Researcher: The target is a TIGR03792 family protein from the Terrabacteria group.

Target sequence: MSDGFRYTSDERLPVEVLVFDVAPEHVAEFLTVDHEVWTLGEAFIDGADHIPFLSKEVWLDDAHPGRITLTFVWESLDSWQQVGETTLQEALQARFDERFTHPVTLVRAYHEDSNYGIHRWSRFERTD

Starting nanobody, numbered sequentially along the chain: EVQLVESGGGLVQAGGFLRLSCELRGSTSSTYLTAWFRQAPGKEREFVAGMRKSGYYAEFVKGRFTISRDNAKSTVYLQMSSLKPEDTAIYFCARSRFNFPGSSEDIYNYWGRGTQVTVSS

In silico complex, binder last:
């Protein structure tokens, strides 16, 4: 019988967390451009047969207007490295810069790479 | 493999000049953010200057240091002037795979071994 949840553990899925600051009046524009350029551009790569990340979430903080947190769970380190080290990143950055012309500061970053081990170990999720 | 090689450190008297160099080896990637950090004895490592499209600087070094880039040599420079004894530190070059300016250590993925700068009074 289903208990209305799924729990997985003992995983080693790469995680990426990026924290940005923009002027509060430009947050809505940032979110739109991020979705249309970065999210869709990384999700739907020409010639790829699937989306390379399992999830991307965007978090806002009412106590810090203008602070935007992006979180990713990638399907593998290889997928993350392939997306992150390609000419794709340069093209997406150029498209982003053309559409979002306001200052952006990267405040914090947490990510997996060959020398760094932050990863998702478990997930409990409601399924009903 | 990406390697960052710092050079140009040394002993200099107060008021003097040094130019630090950071050469990227083992890769031809050109778009990553590059920065200088420093660590004095007994202190935490701190941001000094970064280079994206233009230089940006920690408050304590504005007006005295200039960061610049030579893409043909895959090299970033930190031109240091009006040096003070409190500038004595190991200077580290760092690069980020992210192309947004920032001063926190955690946005930088690659680090050099550092070059010593000693400023005598």
């Amino acid at each position: 019988m289903s208990d209305g949840f799924r729990y997985t553990s003992d995983e080693r899925l790469p995680v990426e967390v990026l924290v940005f600051d923009v002027a509060p009046e430009h947050v809505a524009e940032f979110l739109t451009v991020d979705h249309e350029v970065w999210t869709l551009g990384e999700a739907f790569i020409d010639g790829a047969d699937h989306i390379p990340f399992l999830s991307k979430e965007v978090w806002l903080d009412d106590a810090h207007p203008g602070r935007i947190t992006l979180t990713f769970v990638w399907e593998s380190l290889d997928s993350w490295q392939q997306v992150g080290e390609t000419t794709l990143q340069e093209a997406l950055q150029a498209r982003f810069d053309e559409r979002f012309t306001h200052p952006v500061t990267l405040v914090r970053a947490y990510h997996e790479d060959s020398n760094y081990g932050i990863h998702r170990w478990s997930r409990f999720e409601r399924t009903d | 493999e990406v390697q960052l090689v710092e050079s140009g450190g040394g002993l200099v008297q107060a008021g003097g000049f040094l130019r630090l160099s950071c050469e990227l080896r083992g890769s031809t990637s050109s778009t990553y953010l590059t920065a200088w950090f420093r660590q004095a004895p007994g202190k935490e490592r701190e941001f000094v200057a970064g280079m994206r499209k233009s230089g940006y600087y920690a408050e304590f070094v504005k007006g005295r240091f200039t960061i610049s880039r030579d893409n043909a040599k895959s090299t970033v420079y930190l031109q240091m002037s009006s040096l003070k004894p409190e500038d004595t530190a190991i200077y580290f070059c760092a690069r980020s795979r992210f192309n947004f300016p920032g001063s926190s250590e955690d946005i930088y993925n690659y680090w050099g071994r550092g070059t010593q700068v000693t400023v005598s009074s």

Modeller: All structures and effects on binding here are computed, not measured.

Researcher: What does Arg97Ala do in the binder's CDR3?

Modeller: It is expected to hurt badly. Arg97 lies against the target's Trp80, and with alanine the model finds no reliable placement for the nanobody. A methyl group probably cannot replace a long side chain resting on that broad ring. The starting sequence remains the working design.

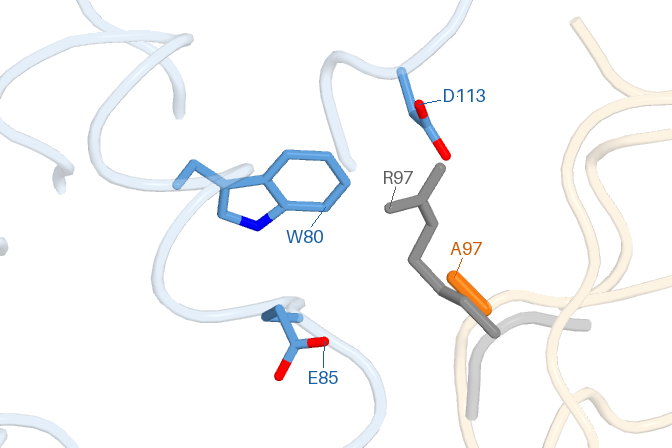
Arg97Ala near target Trp80, Glu85 and Asp113, with the old side chain gray, the new one orange and target residues blue. These views use one predicted model apiece and draw its polar contacts as dashes; some don't hold up in repeat predictions, and the text doesn't count them.

Researcher: And Phe100Pro, in the same loop?

Modeller: The calculation strongly disfavors it. Phe100 nestles among the target's Phe20, Gln93, Phe96 and Val104, a largely hydrophobic group drawn from a strand, a helix and a loop. The proline variant has no trustworthy binding geometry. Proline both removes the aromatic ring and restricts the backbone, and either could be responsible.

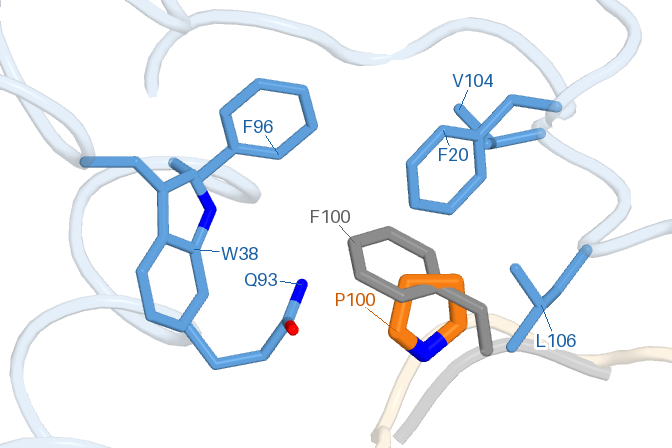
Phe100Pro with target Phe20, Trp38, Gln93, Phe96 and Val104.

Researcher: How does Phe98Tyr, also in CDR3, fare?

Modeller: It is predicted to be beneficial and enters the working design. Phe98 covers the target's strand residues Leu18, Leu106, Ala109 and His111. Tyrosine keeps all of these, and also touches and hydrogen-bonds to target Glu16. The hydroxyl seems to find a polar partner without costing the ring its packing.

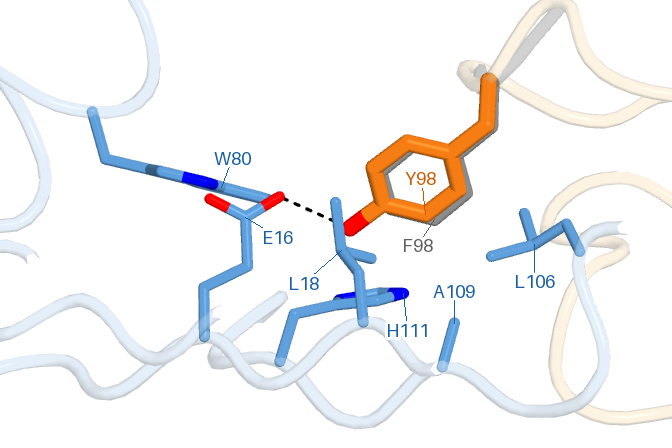
Phe98Tyr with target Glu16, Leu18, Leu106, Ala109 and His111.

Researcher: What happens with Phe100Leu?

Modeller: That variant is far less likely to bind, by the model. In the working design, Phe100 also reaches target Trp38. Leucine keeps Phe20 and Val104 and picks up the target's Leu106, but loses Trp38, Gln93 and Phe96, all on helices. A new hydrogen bond from binder Tyr98 to target His111 does not compensate. Hydrophobicity alone appears insufficient to span this pocket.

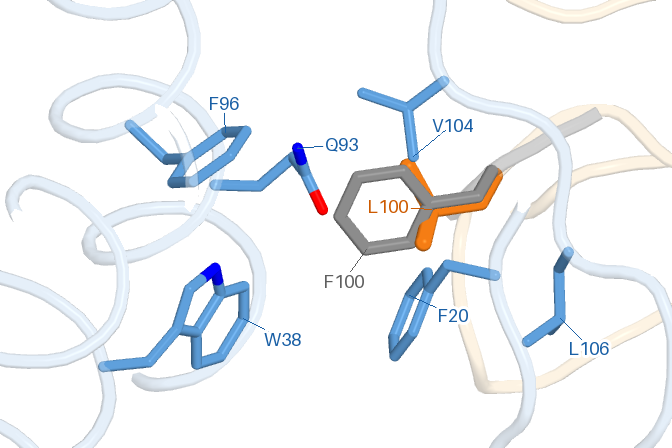
Phe100Leu with target Phe20, Trp38, Phe96, Val104 and Leu106.

Researcher: And Phe100Tyr?

Modeller: The predicted effect is neutral, so Phe100 stays. Tyrosine retains the packing with target Phe20, Gln93, Phe96 and Val104, and forms hydrogen bonds to Trp38 and Gln93. Those bonds may only repay the cost of taking a hydroxyl out of water, while the preserved ring does the main work.

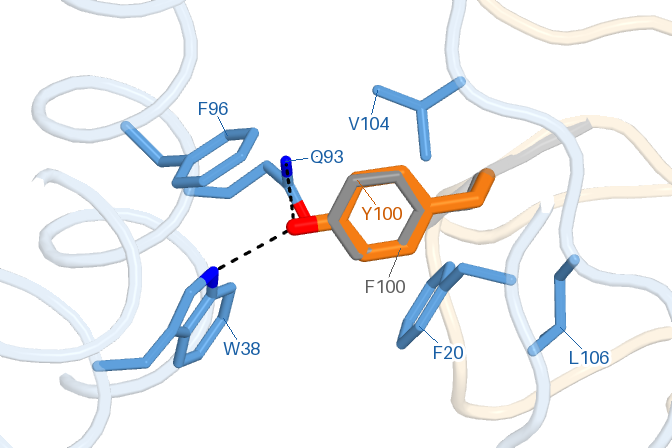
Phe100Tyr with target Phe20, Trp38, Gln93, Phe96 and Val104.

Researcher: Over in CDR2, what about Arg52Tyr?

Modeller: The calculation has no real preference, and the working design keeps arginine. Arg52 forms a salt bridge with the target's helical Asp97, whereas tyrosine only grazes Asp97 and Gln93. The binder's Lys53 also pairs with Asp97, which may make the arginine's charge dispensable.

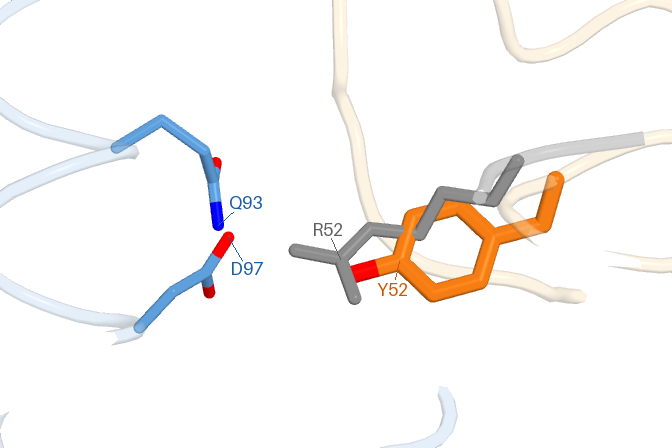
Arg52Tyr beside target Gln93 and Asp97.

Researcher: Back in CDR3, how does Asp106Asn compare?

Modeller: It performs about the same in silico and is not adopted. Binder Asp106 rests against target Arg108, forms a salt bridge with it and hydrogen-bonds to the backbone of Ala109. Asparagine gives up the salt bridge but keeps the rest. It also touches Ala109, while binder Ile107 loses its contact there. The negative charge looks unnecessary.

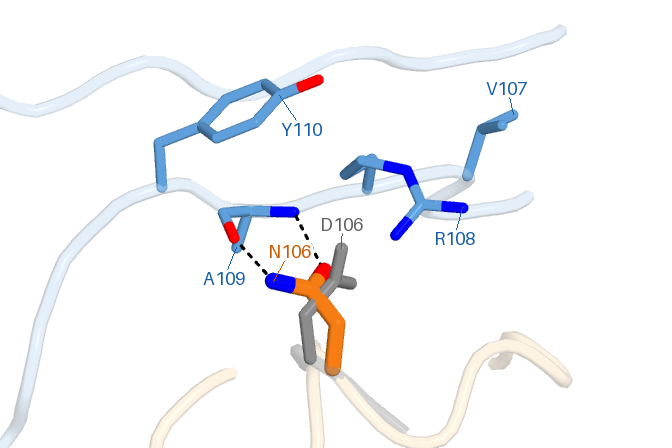
Asp106Asn beside target Arg108 and Ala109.

Researcher: What does the model make of Pro101Val in that loop?

Modeller: It is expected to help, and valine joins Tyr98 in the working design. Both proline and valine make a backbone-to-backbone hydrogen bond with the target's Leu106, so the contacts do not explain the gain. Valine is comfortable in extended conformations and may suit a loop lying along a target strand, but that is conjecture.

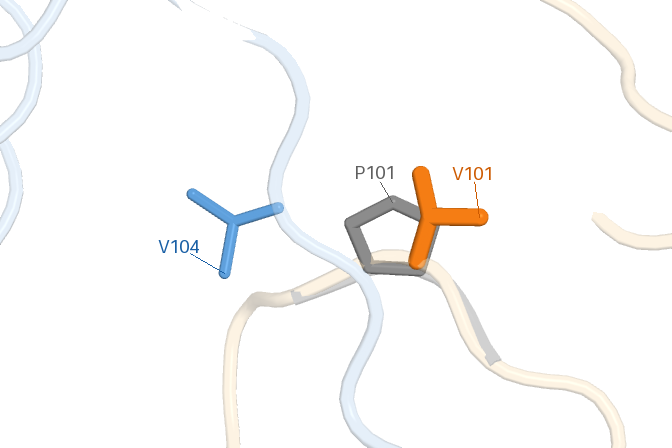
Pro101Val near target Val104.

Researcher: What about Phe100Gln?

Modeller: It underperforms severely in silico. Of the target residues surrounding Phe100, glutamine holds only Val104, abandoning Phe20, Trp38, Gln93 and Phe96. A flexible polar amide is presumably a poor match for a pocket lined with aromatic rings.

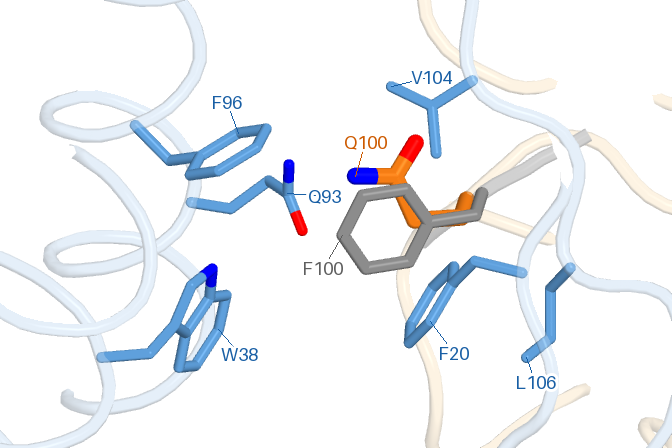
Phe100Gln with target Phe20, Trp38, Gln93, Phe96 and Val104.

Researcher: And Asp106Ser?

Modeller: This mutation is predicted to be neutral, leaving aspartate in place. Serine loses both the packing and the salt bridge with target Arg108, yet still hydrogen-bonds to the Ala109 backbone. That bond is common to aspartate, asparagine and serine, which suggests it is the useful feature.

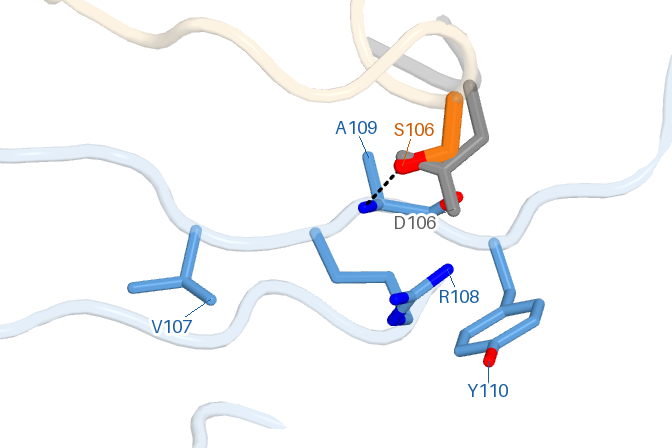
Asp106Ser beside target Arg108 and Ala109.

Researcher: How does Asp106Leu do?

Modeller: The calculation disfavors it. Leucine still leans on target Arg108, but its hydrocarbon side chain can form neither the salt bridge nor the hydrogen bond to Ala109. Since serine manages without the salt bridge, the missing hydrogen bond is the likelier cause.

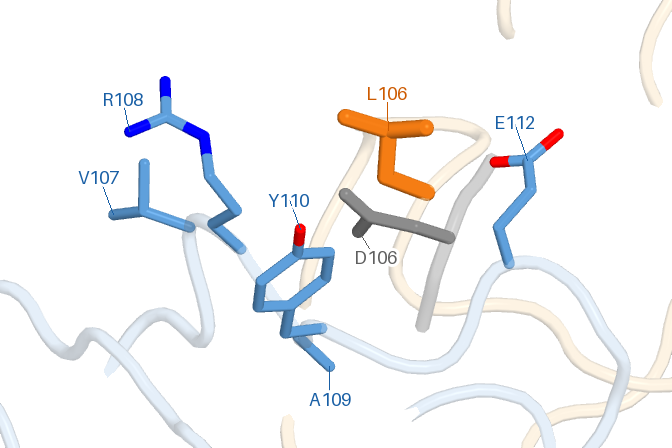
Asp106Leu beside target Arg108, Ala109 and Glu112.

Researcher: And Asp106Ile?

Modeller: It is predicted to be strongly deleterious. The model cannot settle on a bound arrangement, so there are no new contacts to set against aspartate's with target Arg108 and Ala109. Isoleucine lacks a polar group, as leucine does, and its branch next to the backbone may additionally crowd the loop.

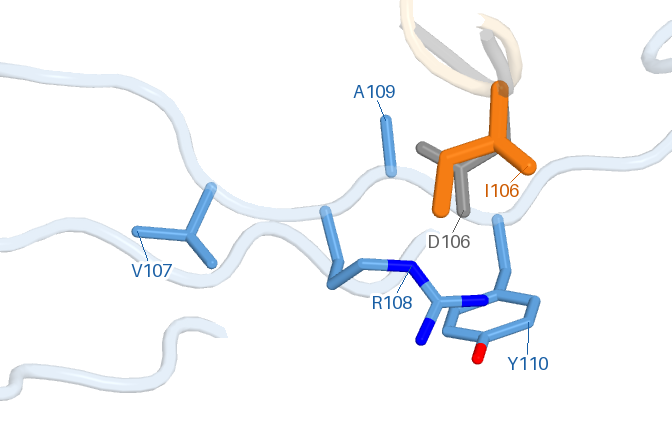
Asp106Ile, laid onto the earlier design's pose, beside target Arg108 and Ala109.

Researcher: What does Ser103Pro do in CDR3?

Modeller: By the model, it makes the nanobody much less likely to bind. Ser103 has no consistent contact with the target, and proline merely brushes the target's Thr105 and Leu106. Elsewhere, binder Phe100 loses Trp38 and gains Leu106, while binder Lys53 adds packing against Asp97. Proline may reshape the loop and disturb the seating of Phe100, so even a residue without a partner can matter.

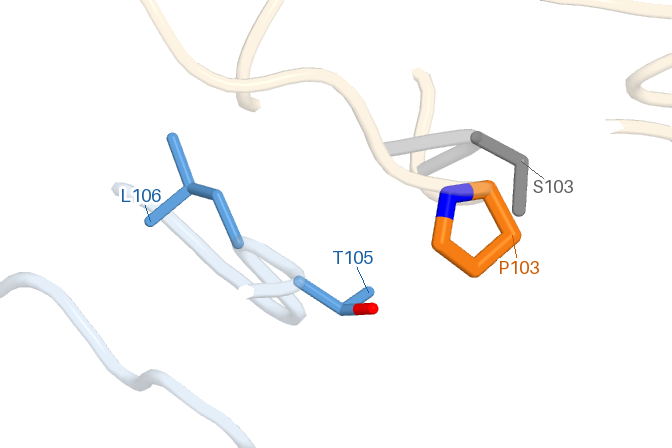
Ser103Pro near target Thr105 and Leu106.

Researcher: How about Tyr98Ile?

Modeller: It is expected to hurt. Isoleucine keeps the target's Leu18, Leu106 and His111, but loses Ala109 and all contact with Glu16. Binder Ile107 also leaves Ala109, though it gains a backbone hydrogen bond to His111, and binder Thr31 now meets target Glu90. These additions apparently cannot replace the ring and its hydroxyl.

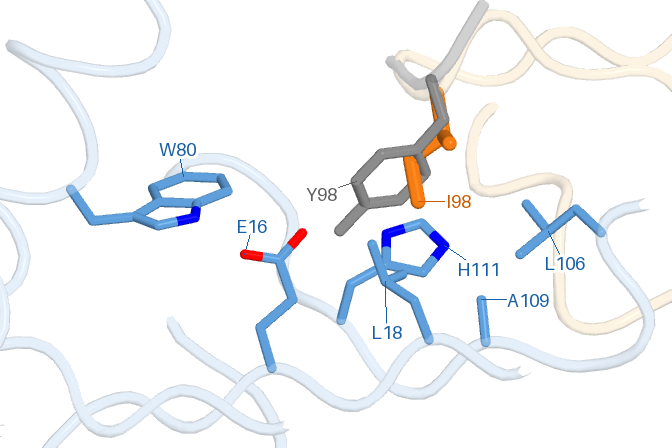
Tyr98Ile with target Glu16, Leu18, Leu106, Ala109 and His111.

Researcher: What is the outcome for Asp106Tyr?

Modeller: The variant underperforms in silico. Tyrosine lies against target Arg108, without aspartate's salt bridge or its hydrogen bond to the Ala109 backbone. The hydroxyl probably sits too far out to do what serine's does, so a polar group seems to need a short side chain here.

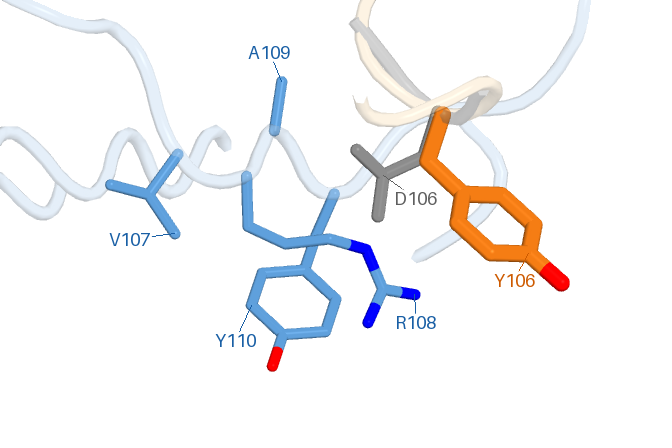
Asp106Tyr beside target Arg108 and Ala109.

Researcher: And Gly102Thr, in CDR3 as well?

Modeller: The prediction is that it is deleterious. Glycine only skims the target's Thr105 and Leu106. Threonine presses against Leu106 and hydrogen-bonds to its backbone, and binder Ile107 gains target Val107. However, binder Tyr98 loses its packing with Glu16, and binder Asp106 loses its packing and salt bridge with Arg108. The added side chain seems to buy local contacts at the expense of the loop's overall fit.

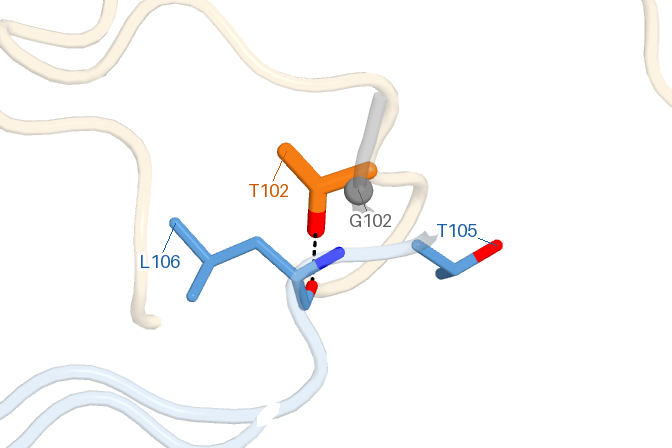
Gly102Thr near target Thr105 and Leu106.

Researcher: What does Tyr98Leu give?

Modeller: It is heavily disfavored by the calculation. Like isoleucine, leucine retains the target's Leu18, Leu106 and His111 and loses Glu16 and Ala109. Here the nanobody also shifts on the target, and binder Ile107 comes away from Arg108 and Ala109. The flat ring may help hold the whole loop in position, though it is unclear why leucine disturbs it more than isoleucine.

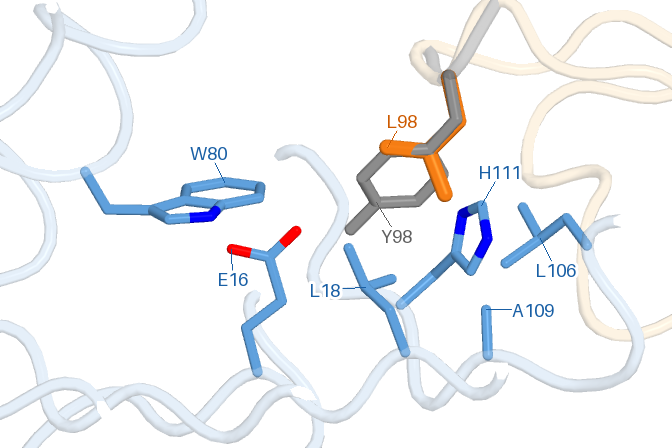
Tyr98Leu with target Glu16, Leu18, Leu106, Ala109 and His111.

Researcher: And the neighboring mutation, Asn99Leu?

Modeller: That is expected to hurt, so asparagine stays. Asn99 touches target Gln93, and leucine touches both Gln93 and Glu90 on the same helical stretch. No lost contact explains the result, but a hydrophobic side chain may be ill suited to those polar neighbors.

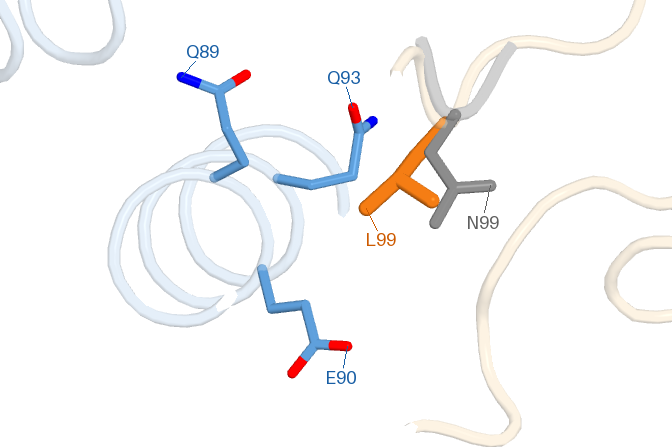
Asn99Leu beside target Gln89, Glu90 and Gln93.

Researcher: Which design comes out best overall?

Modeller: The one carrying Phe98Tyr/Pro101Val. It far outperforms the starting nanobody in silico, and its interface is modelled with confidence.

Final sequence: EVQLVESGGGLVQAGGFLRLSCELRGSTSSTYLTAWFRQAPGKEREFVAGMRKSGYYAEFVKGRFTISRDNAKSTVYLQMSSLKPEDTAIYFCARSRYNFVGSSEDIYNYWGRGTQVTVSS

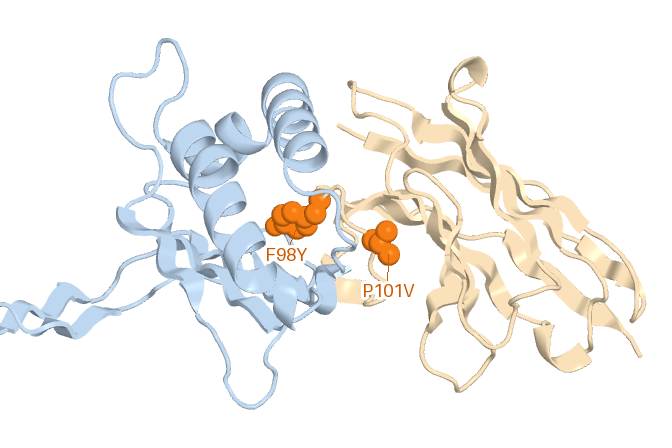
The final complex, with the target pale blue, the binder pale orange and the side chains changed from the start as orange spheres.

Researcher: What does this target want from a binder?

Modeller: The predictions favor an interface carried by CDR3, with aromatic rings at binder positions 98 and 100. Tyrosine is preferred at 98, covering the target's strands and bonding to Glu16. Phenylalanine or tyrosine suits 100, in the pocket formed by target Phe20, Trp38, Gln93, Phe96 and Val104. Binder Arg97 is worth keeping against target Trp80, and in the final model it also forms a salt bridge with Asp113.

Valine is favored over proline at binder position 101, and 106 calls for a short polar side chain that can bond to the backbone of target Ala109. The salt bridges from binder Arg52 and Asp106 each appear dispensable. Binder Lys53, Ile107 and Asn109 contact the target, but no step tests them.

The calculations argue against non-aromatic replacements at binder positions 98 and 100, alanine at 97, leucine at 99, bulky or hydrophobic residues at 106, threonine at 102 and proline at 103. Extra contacts are not enough to make a mutation favorable, especially when they come at the expense of the aromatic anchors.